The target was an RNA polymerase sigma factor from Actinomycetes, possibly a single domain of the full protein.

Target sequence: MIASSDDEAVTDLALAAARGSKRALEAFIKATQQDVWRFVAYLSDVGNADDLTQETFLRAIGAIERFSGHSSGRTWLLAIARRVVADHIRRAQTRPRTTSDAYPERMLNADRHARGFEDLVEVKTMIANLAAEQREALLLTQLLGLPYADAAAVCGCPVGTIRSRVARARDALLADTEHDHLTG

Starting binder sequence: MSEMQRILKKMSEEEFYKRLRKDFEYFRSKGYSKREAIKRLFLKYLPYVFDPEGFGKKFFELLDKLEKLSPE

Folding the sequences together gives this model.
Amino acid sequence: MIASSDDEAVTDLALAAARGSKRALEAFIKATQQDVWRFVAYLSDVGNADDLTQETFLRAIGAIERFSGHSSGRTWLLAIARRVVADHIRRAQTRPRTTSDAYPERMLNADRHARGFEDLVEVKTMIANLAAEQREALLLTQLLGLPYADAAAVCGCPVGTIRSRVARARDALLADTEHDHLTG
Amino acid sequence: MSEMQRILKKMSEEEFYKRLRKDFEYFRSKGYSKREAIKRLFLKYLPYVFDPEGFGKKFFELLDKLEKLSPE
Repeated sequence: MIASSDDEAVTDLALAAARGSKRALEAFIKATQQDVWRFVAYLSDVGNADDLTQETFLRAIGAIERFSGHSSGRTWLLAIARRVVADHIRRAQTRPRTTSDAYPERMLNADRHARGFEDLVEVKTMIANLAAEQREALLLTQLLGLPYADAAAVCGCPVGTIRSRVARARDALLADTEHDHLTG
Repeated sequence: MSEMQRILKKMSEEEFYKRLRKDFEYFRSKGYSKREAIKRLFLKYLPYVFDPEGFGKKFFELLDKLEKLSPE
């Protein structure tokens, strides 16, 4: 399967936004915001997904003038999203989270994006139990449909590393089924 | 590429969805809950559908569609 013509159209919007078109920038955000939201929700959690999505687009807006089209617009944006999630995880590991999610209305707005989010509760649970690097490789390639070379660019690793991570993710998911049989 | 992968990739999206629904109903007939049937369906096709060219994406989309349209 080749990347769809939608991916090419998204890249054209990013290029026009890089040249200063505010309409193209708005269209780019609209065309990609659900995929960014899904990616960060799977990689982190639903509760932080709105904030992580907002931070992703804030960084993207600040960087879009330098987008050159060497990668697709979607691949470029997902690299930013990955870094945003990584920063968030590092901050959570060194700073305890407060018990208040400070803005209840933000939580209510999360429901709008969650409606486009897969329900697949058991599948999500299995994916959440994967090691972080395996999980992101699986999400980029199999959920979001990036070619392995593009997923490698997002992760900053060789393409062979992506292949091994996806294979290990597959094996880990299949092994859970065998483990369940042993506990029965 | 396995023979099953070749067969699945030649299917239209509509044909693949009908196959998924047939297997889902089989699992339901065996007494599995909707959630467990979806899990088993996911695991059944997992070895064959991981494809960076978009087949895995289509699989996730169809699986979600099936889950949302099916009764408990």

All structures and effects described here were computed, the effects being judged from predicted structures at the binding interface; none was measured.

## Trial 1: G56V

The first mutation, G56V, fell at the start of the binder's helix 4, where G56 made only slight contact with the target's Q142. Binding to the target dropped sharply, according to the model, and the starting design remained the parent sequence. No reliable placement of the mutant on the target was predicted, so there were no new contacts to interpret. Valine is bulkier than glycine and branched close to the backbone, and a likely reason is that this position had no room for a side chain.

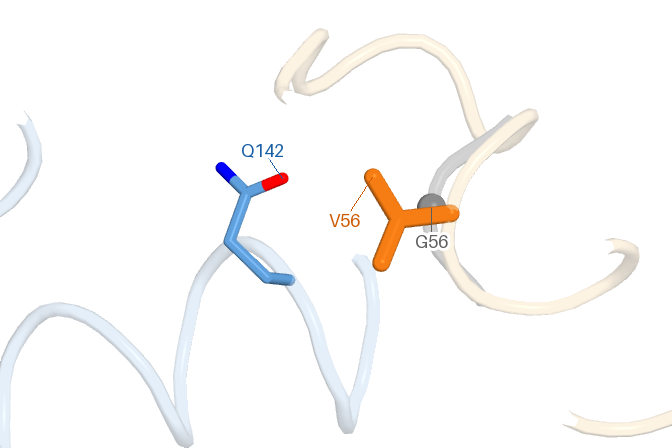
Close-up of G56V, with the old side chain in gray, the new one in orange and the target's Q142 in blue. Here and below, any dashes link polar atoms that lie close in one sampled model; a bond that most other predictions lack is treated as absent in the text.

## Trial 2: F60G/L63Y

Two helix 4 positions were changed together. In the parent sequence, F60 packed against the target's I127, Q142 and L143, while L63 lay against the target's L120. In summary, F60G/L63Y was a large predicted setback, and neither mutation was kept. The model gave no dependable pose for the mutant. F60G removed an entire aromatic side chain from a largely nonpolar contact, which probably contributed, but the pair did not show how the loss was divided between the two positions.

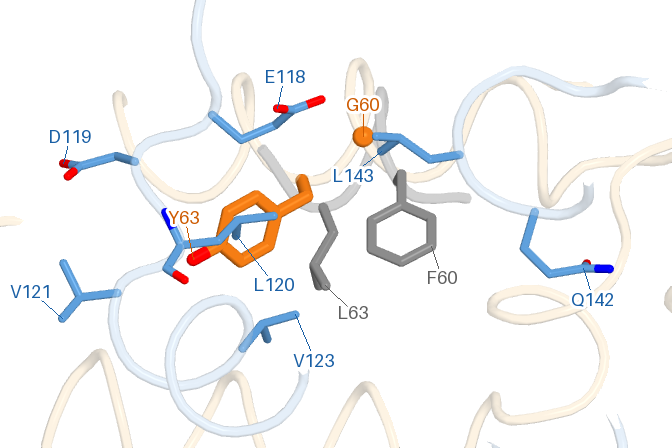
Close-up of F60G and L63Y laid onto the earlier design's pose, with target residues E118, D119, L120, V121, V123, Q142 and L143.

## Trial 3: L63E/E67D

This mutant returned to F60 and changed L63 again, together with E67 one helical turn further on. L63 packed on the target's L120; E67 touched D119 and L120, although its negative charge sat close to that of D119. For L63E/E67D, binding to the target probably deteriorated, and by a wide margin, so the parent sequence stood. Again the binder could not be placed with confidence. L63E exchanged a nonpolar side chain for a charged one beside a leucine, in a region already containing the target's acidic D119, and this was a plausible source of the loss. The part played by E67D could not be separated.

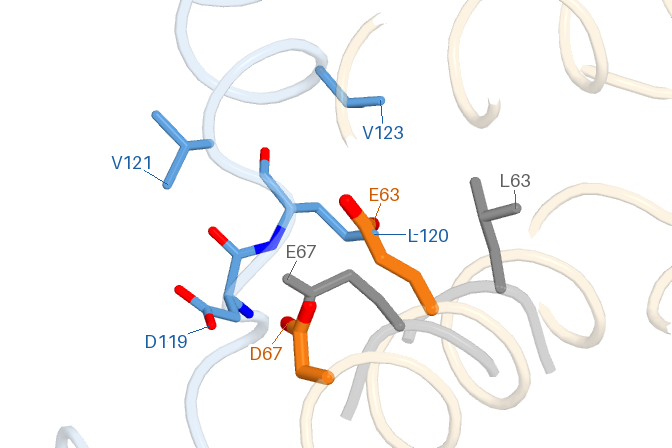
Close-up of L63E and E67D laid onto the earlier design's pose, with target residues D119, L120, V121 and V123.

## Trial 4: E53D/L63R

Here the charge introduced at position 63 was positive. L63 still packed on the target's L120 in the parent sequence, and E53, in the loop before helix 4, only grazed the target's M1. Relative to the parent sequence, E53D/L63R made the predicted interaction with the target much weaker, and it was set aside. No trustworthy pose was obtained. Arginine might have been expected to suit the nearby acidic residues, but any such attraction evidently did not rescue the mutant; the loss of leucine's nonpolar contact with L120 may have mattered more. E53D was a milder change, though its effect was not isolated.

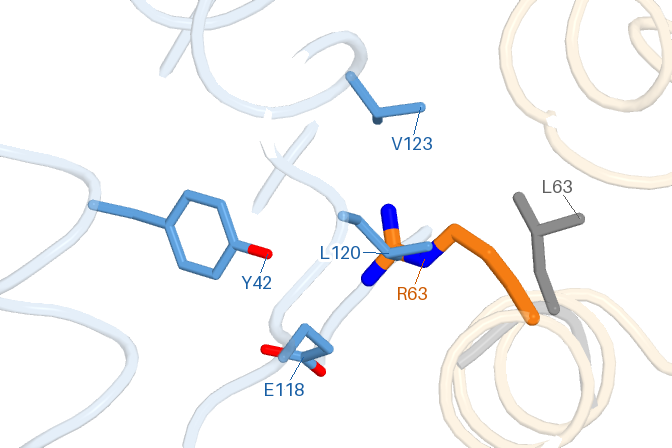
Close-up of L63R laid onto the earlier design's pose, with target residues Y42, E118, L120 and V123.

## Trial 5: F50L

F50 sat in the loop between helices 3 and 4, packed against the target's L138, Q142, V166 and R170. The single mutation F50L was tried, and binding to the target dropped, per the model, though less severely than in the preceding mutants. The parent sequence was unchanged. The binder was predicted in a different pose, in which L50 packed on the target's Y42, I127 and L143 and its backbone hydrogen-bonded to R38. Leucine remained nonpolar but lacked the aromatic ring, which suggests that the ring helped to hold the original arrangement.

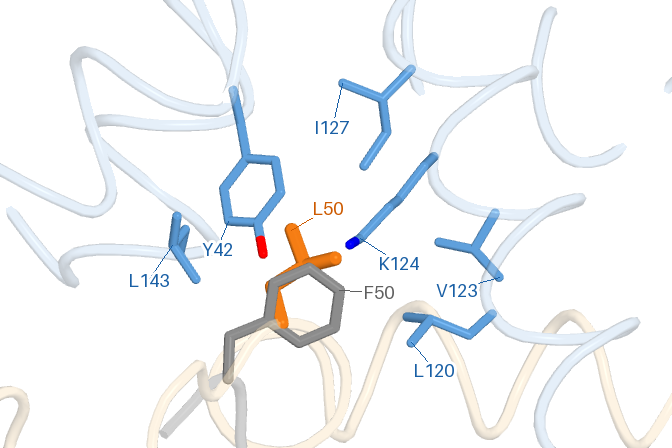
Close-up of F50L with the old binder laid onto the new pose, and target residues Y42, L120, V123, K124, I127 and L143.

## Trial 6: F50V/D51I

The same loop was altered at two adjacent positions. F50 made the contacts described above, and the backbone of D51 hydrogen-bonded to the target's Q142. In summary, F50V/D51I was a predicted setback, and the parent sequence was retained. V50 kept its packing on L138 and Q142 but lost V166 and R170, while its backbone hydrogen-bonded to Q142 and Y148. I51 packed on R170, and its backbone now bonded to Y148 rather than Q142. The smaller valine probably filled less of the space occupied by phenylalanine, although D51I may also have contributed.

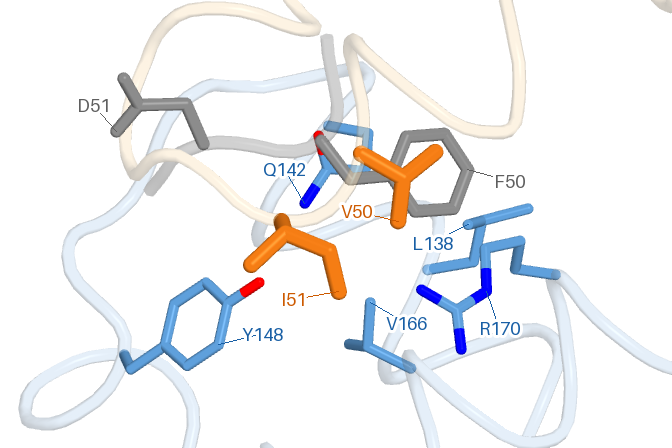
Close-up of F50V and D51I, with target residues L138, Q142, Y148, V166 and R170.

## Trial 7: E53L/F60L

This mutant combined a loop position with a helix 4 position. E53 made only marginal contact with the target's M1, whereas F60 packed on I127, Q142 and L143. For E53L/F60L, binding to the target probably deteriorated, again by a large amount, and the parent sequence was kept. No firm pose emerged. F60L preserved nonpolar character but gave up the aromatic ring, so reduced contact at position 60 was one possible reason. E53L, which replaced a charged side chain with a greasy one, could not be excluded as another.

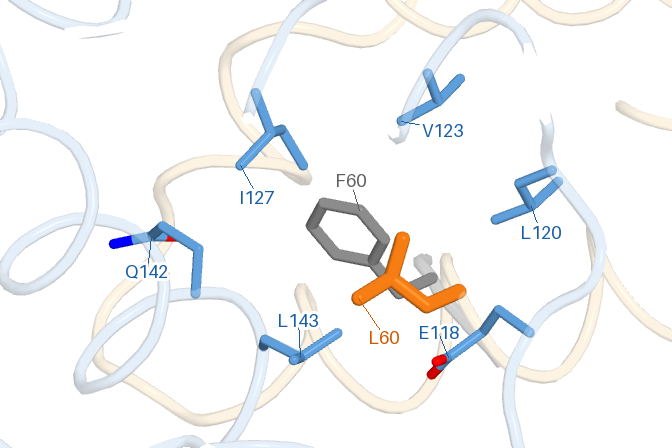
Close-up of F60L laid onto the earlier design's pose, with target residues E118, L120, V123, I127, Q142 and L143.

## Trial 8: L46V/F50Y

L46, near the end of helix 3, packed on the target's R170, L173 and L174. It was shortened to valine while F50, the neighbour of L138, Q142, V166 and R170, became tyrosine. Relative to the parent sequence, L46V/F50Y made the predicted interaction with the target much weaker, and neither mutation was carried forward. The mutant could not be docked convincingly by the model. Tyrosine kept the aromatic ring but added a polar hydroxyl, and valine offered less nonpolar surface than leucine. Either change might have been harmful, and the contacts did not distinguish them.

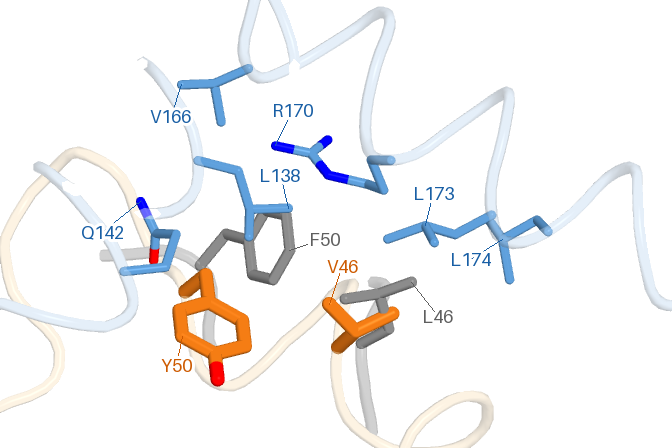
Close-up of F50Y and L46V laid onto the earlier design's pose, with target residues L138, Q142, V166, R170, L173 and L174.

## Trial 9: L63Q

L63, still packed on the target's L120 in the parent sequence, was this time changed alone. The uncharged polar mutation L63Q was tried, and binding to the target dropped steeply, per the model, leaving the parent sequence as it was. No settled pose was predicted. Because nothing else was altered, the loss could be assigned to this position. Glutamine is similar in length to leucine but polar, so the likeliest reason was a poorer match to the nonpolar L120.

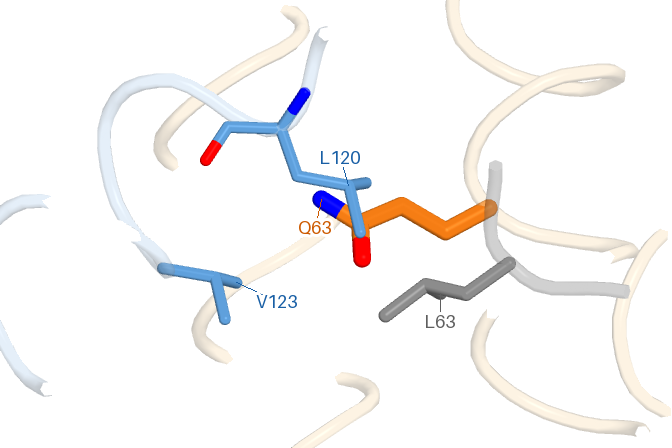
Close-up of L63Q laid onto the earlier design's pose, with target residues L120 and V123.

## Trial 10: P52G

P52, in the loop after helix 3, packed on the target's P147 and Y148. The mutation P52G removed its side chain. In summary, it was a predicted improvement, and P52G was carried forward into a new parent sequence. G52 made only slight contact with Y148, so the local packing was largely lost. Elsewhere, the binder's R35 gained a contact with the target's E122, its opposite in charge. Glycine's greater flexibility may have let the loop settle differently, but the contacts alone did not fully explain the gain.

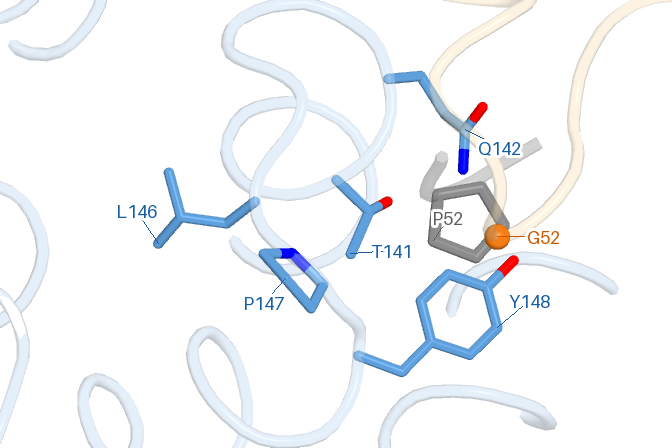
Close-up of P52G, with target residues T141, Q142, L146, P147 and Y148.

## Trial 11: R35H/G52I

Starting from the new parent sequence, this mutant changed R35, which packed on the target's V121 and E122 from helix 3, and G52, which scarcely met Y148. For R35H/G52I, binding to the target probably deteriorated, and the parent sequence retained both R35 and G52. H35 only skimmed D119 and E122, and I52 had no lasting contact. The packing of L46 on R170 and the backbone hydrogen bond from D51 to Q142 also disappeared. Histidine is shorter than arginine and less reliably charged, which could account for the weaker contact at position 35; the share due to G52I remained unknown.

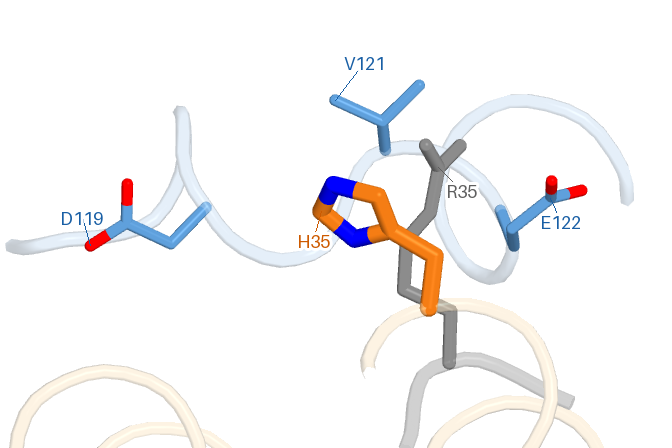
Close-up of R35H, with target residues D119, V121 and E122.

## Trial 12: L43E/K57F

L43, in helix 3, packed on the target's M126 and T177. K57, in helix 4, packed on L144 and G145 and shared a backbone-to-backbone hydrogen bond with Q142. Relative to the parent sequence, L43E/K57F made the predicted interaction with the target much weaker, and the mutant was discarded. It had no credible pose. L43E placed a negative charge where a nonpolar side chain had met M126, a probable cost, but K57F was changed at the same time and may have shared the blame.

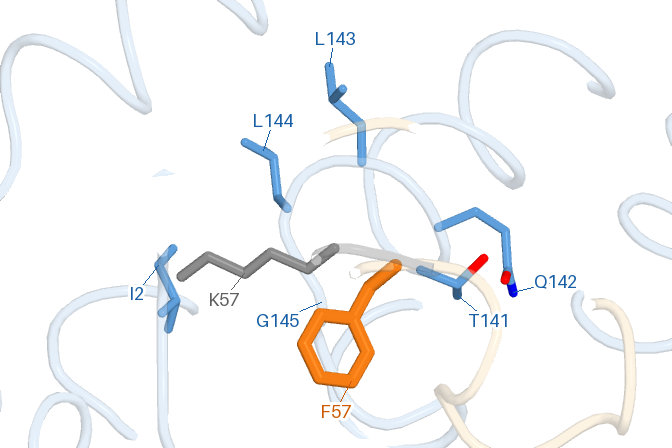
Close-up of K57F, with target residues I2, T141, Q142, L143, L144 and G145.

## Trial 13: R35F/E53V

Both mutations replaced charged residues with nonpolar ones. R35 packed on the target's V121 and E122, and E53 barely reached M1. The R35F/E53V mutant was tried, and binding to the target dropped, per the model; the parent sequence was unaffected. F35 made only faint contact with E122, and V53 had no stable contact. Phenylalanine could not offer the positive charge that arginine had presented to E122, a likely disadvantage, although E53V was not tested separately.

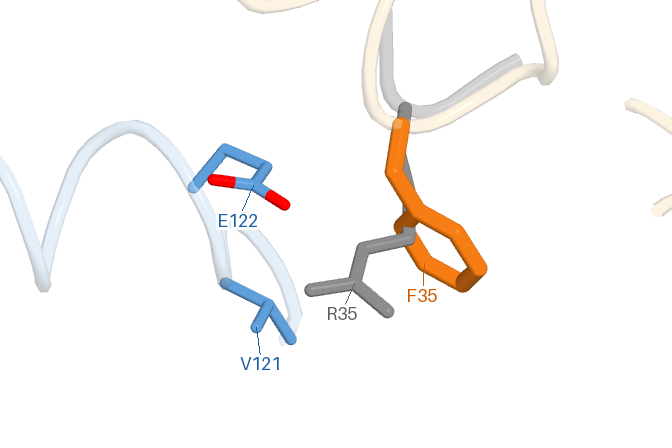
Close-up of R35F, with target residues V121 and E122.

## Trial 14: F50H

F50, which in the current parent sequence packed on the target's L138, Q142 and R170, was replaced alone by histidine. In summary, F50H was a large predicted setback, and F50 was kept. H50 still packed on R170 but no longer on L138 or Q142. The backbone hydrogen bond from D51 to Q142 and the contact of E67 with L120 were lost as well. Histidine is aromatic but smaller and more polar than phenylalanine, so the ring alone was apparently not sufficient here.

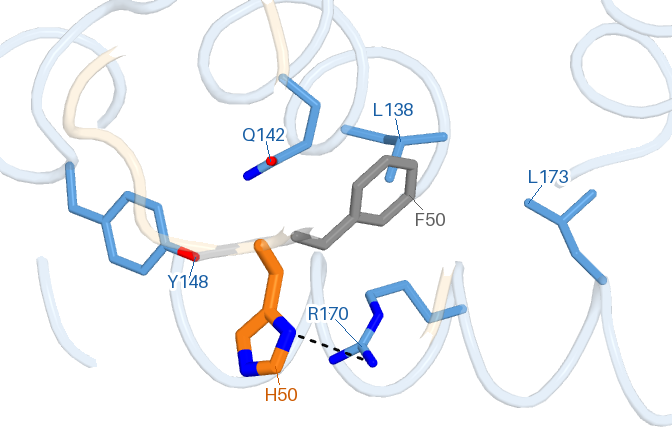
Close-up of F50H, with target residues L138, Q142, Y148, R170 and L173.

## Trial 15: R35F/R40I

Two helix 3 arginines were replaced. R35 packed on the target's V121 and E122, while R40 made slight contact with D180 and H181. For R35F/R40I, binding to the target probably deteriorated, and the parent sequence kept both arginines. F35 packed on V121 but not E122, and I40 found no steady partner. A new contact between the binder's D64 and the target's L120 did not offset the change. The mutant had lost two positive charges close to acidic target residues, which may explain the result, though not which position mattered more.

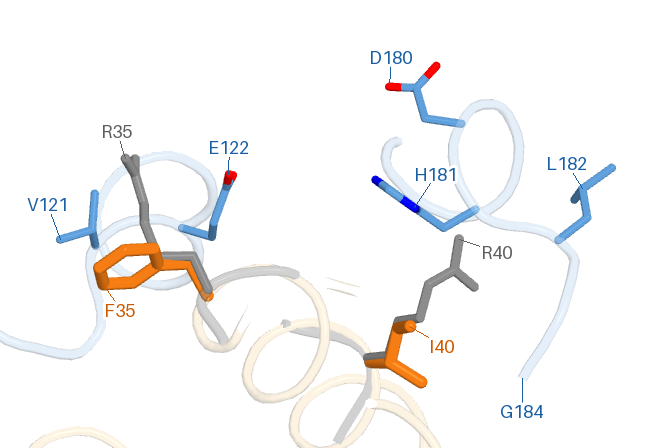
Close-up of R35F and R40I, with target residues V121, E122, D180, H181, L182 and G184.

## Trial 16: L46F

L46, packed on the target's R170, L173 and L174, was enlarged to phenylalanine. Relative to the parent sequence, L46F made the predicted interaction with the target weaker, and L46 was retained. F46 touched the same three residues, and the backbone of G52 gained a hydrogen bond to Q142, but R35 lost its contact with E122. The local contacts therefore did not explain the decline; the bulkier ring may have shifted the helix slightly.

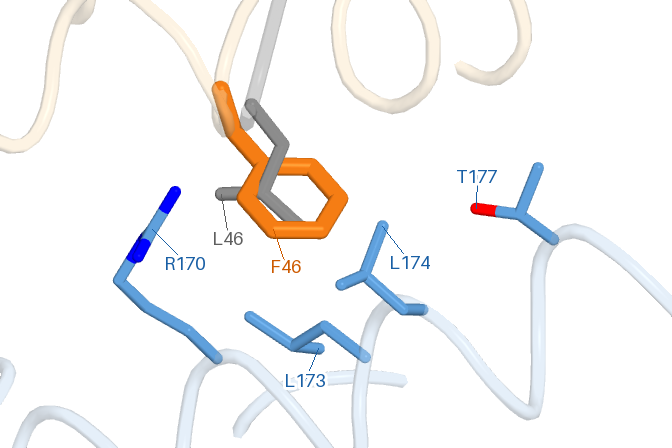
Close-up of L46F, with target residues R170, L173, L174 and T177.

## Trial 17: L46I/E61N

L46, with the same three partners, was changed to isoleucine, and E61, a helix 4 residue without steady target contact, to asparagine. The L46I/E61N mutant was tried, and binding to the target rose, per the model; both mutations were carried forward. I46 packed on L173 and L174 but no longer on R170. N61 formed a hydrogen bond to the target's R38, and the binder's K68 gained a contact with D119. The new polar contact at position 61 was a plausible contributor, but the two mutations were not separated.

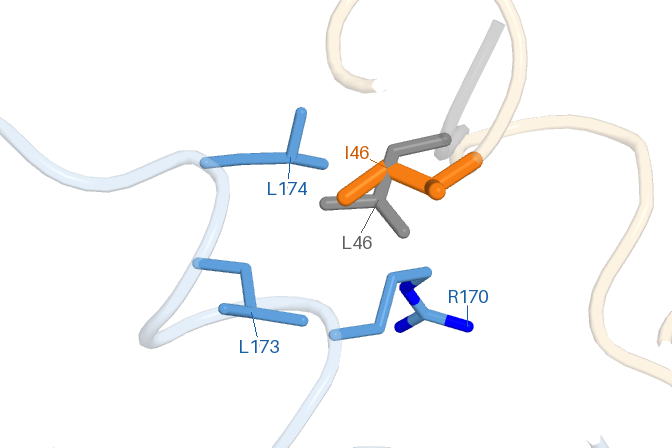
Close-up of L46I, with target residues R170, L173 and L174.

## The final design

The best design overall was this last mutant, which carried P52G, L46I and E61N and was predicted to be far better than the starting design.

Final binder sequence: MSEMQRILKKMSEEEFYKRLRKDFEYFRSKGYSKREAIKRLFLKYIPYVFDGEGFGKKFFNLLDKLEKLSPE

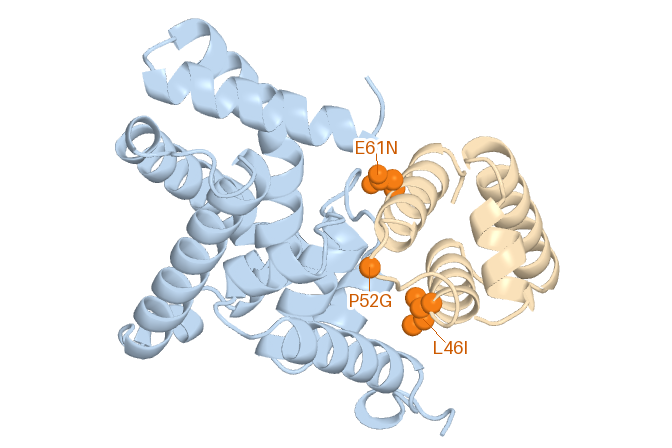
The whole final complex, with the target in pale blue, the binder in pale orange and the side chains that differ from the start as orange spheres.

## What this target wants from a binder

The predictions favored a nonpolar core on two binder helices and the loop between them. On helix 3, F42 and L43 met the target's M126, with F42 also reaching V123 and L173, and position 46 lay against L173 and L174. Isoleucine appeared in the best design at position 46, phenylalanine was less favorable, and valine was tried only alongside F50Y. F42 was never varied, and L43 only in a pair.

Position 50 favored phenylalanine: leucine and histidine each lowered the prediction alone, and valine and tyrosine did so in pairs. On helix 4, position 63 called for leucine against L120. Glutamine failed there alone, and tyrosine, glutamate and arginine failed in combination. F60 probably needed its aromatic ring, although both of its replacements were accompanied by other mutations.

Around this core, charge and polarity appeared useful at the edges. The target's D119 and E122 favored positive partners such as K68 and R35, while R38 accepted a hydrogen bond with N61. The evidence for R35 and N61 came only from paired mutations.

In the connecting loop, the predictions favored glycine at position 52 and, clearly, at position 56, where valine was costly. The main things to avoid were therefore polar or charged residues facing L120, substitutes for F50, and added bulk at G56.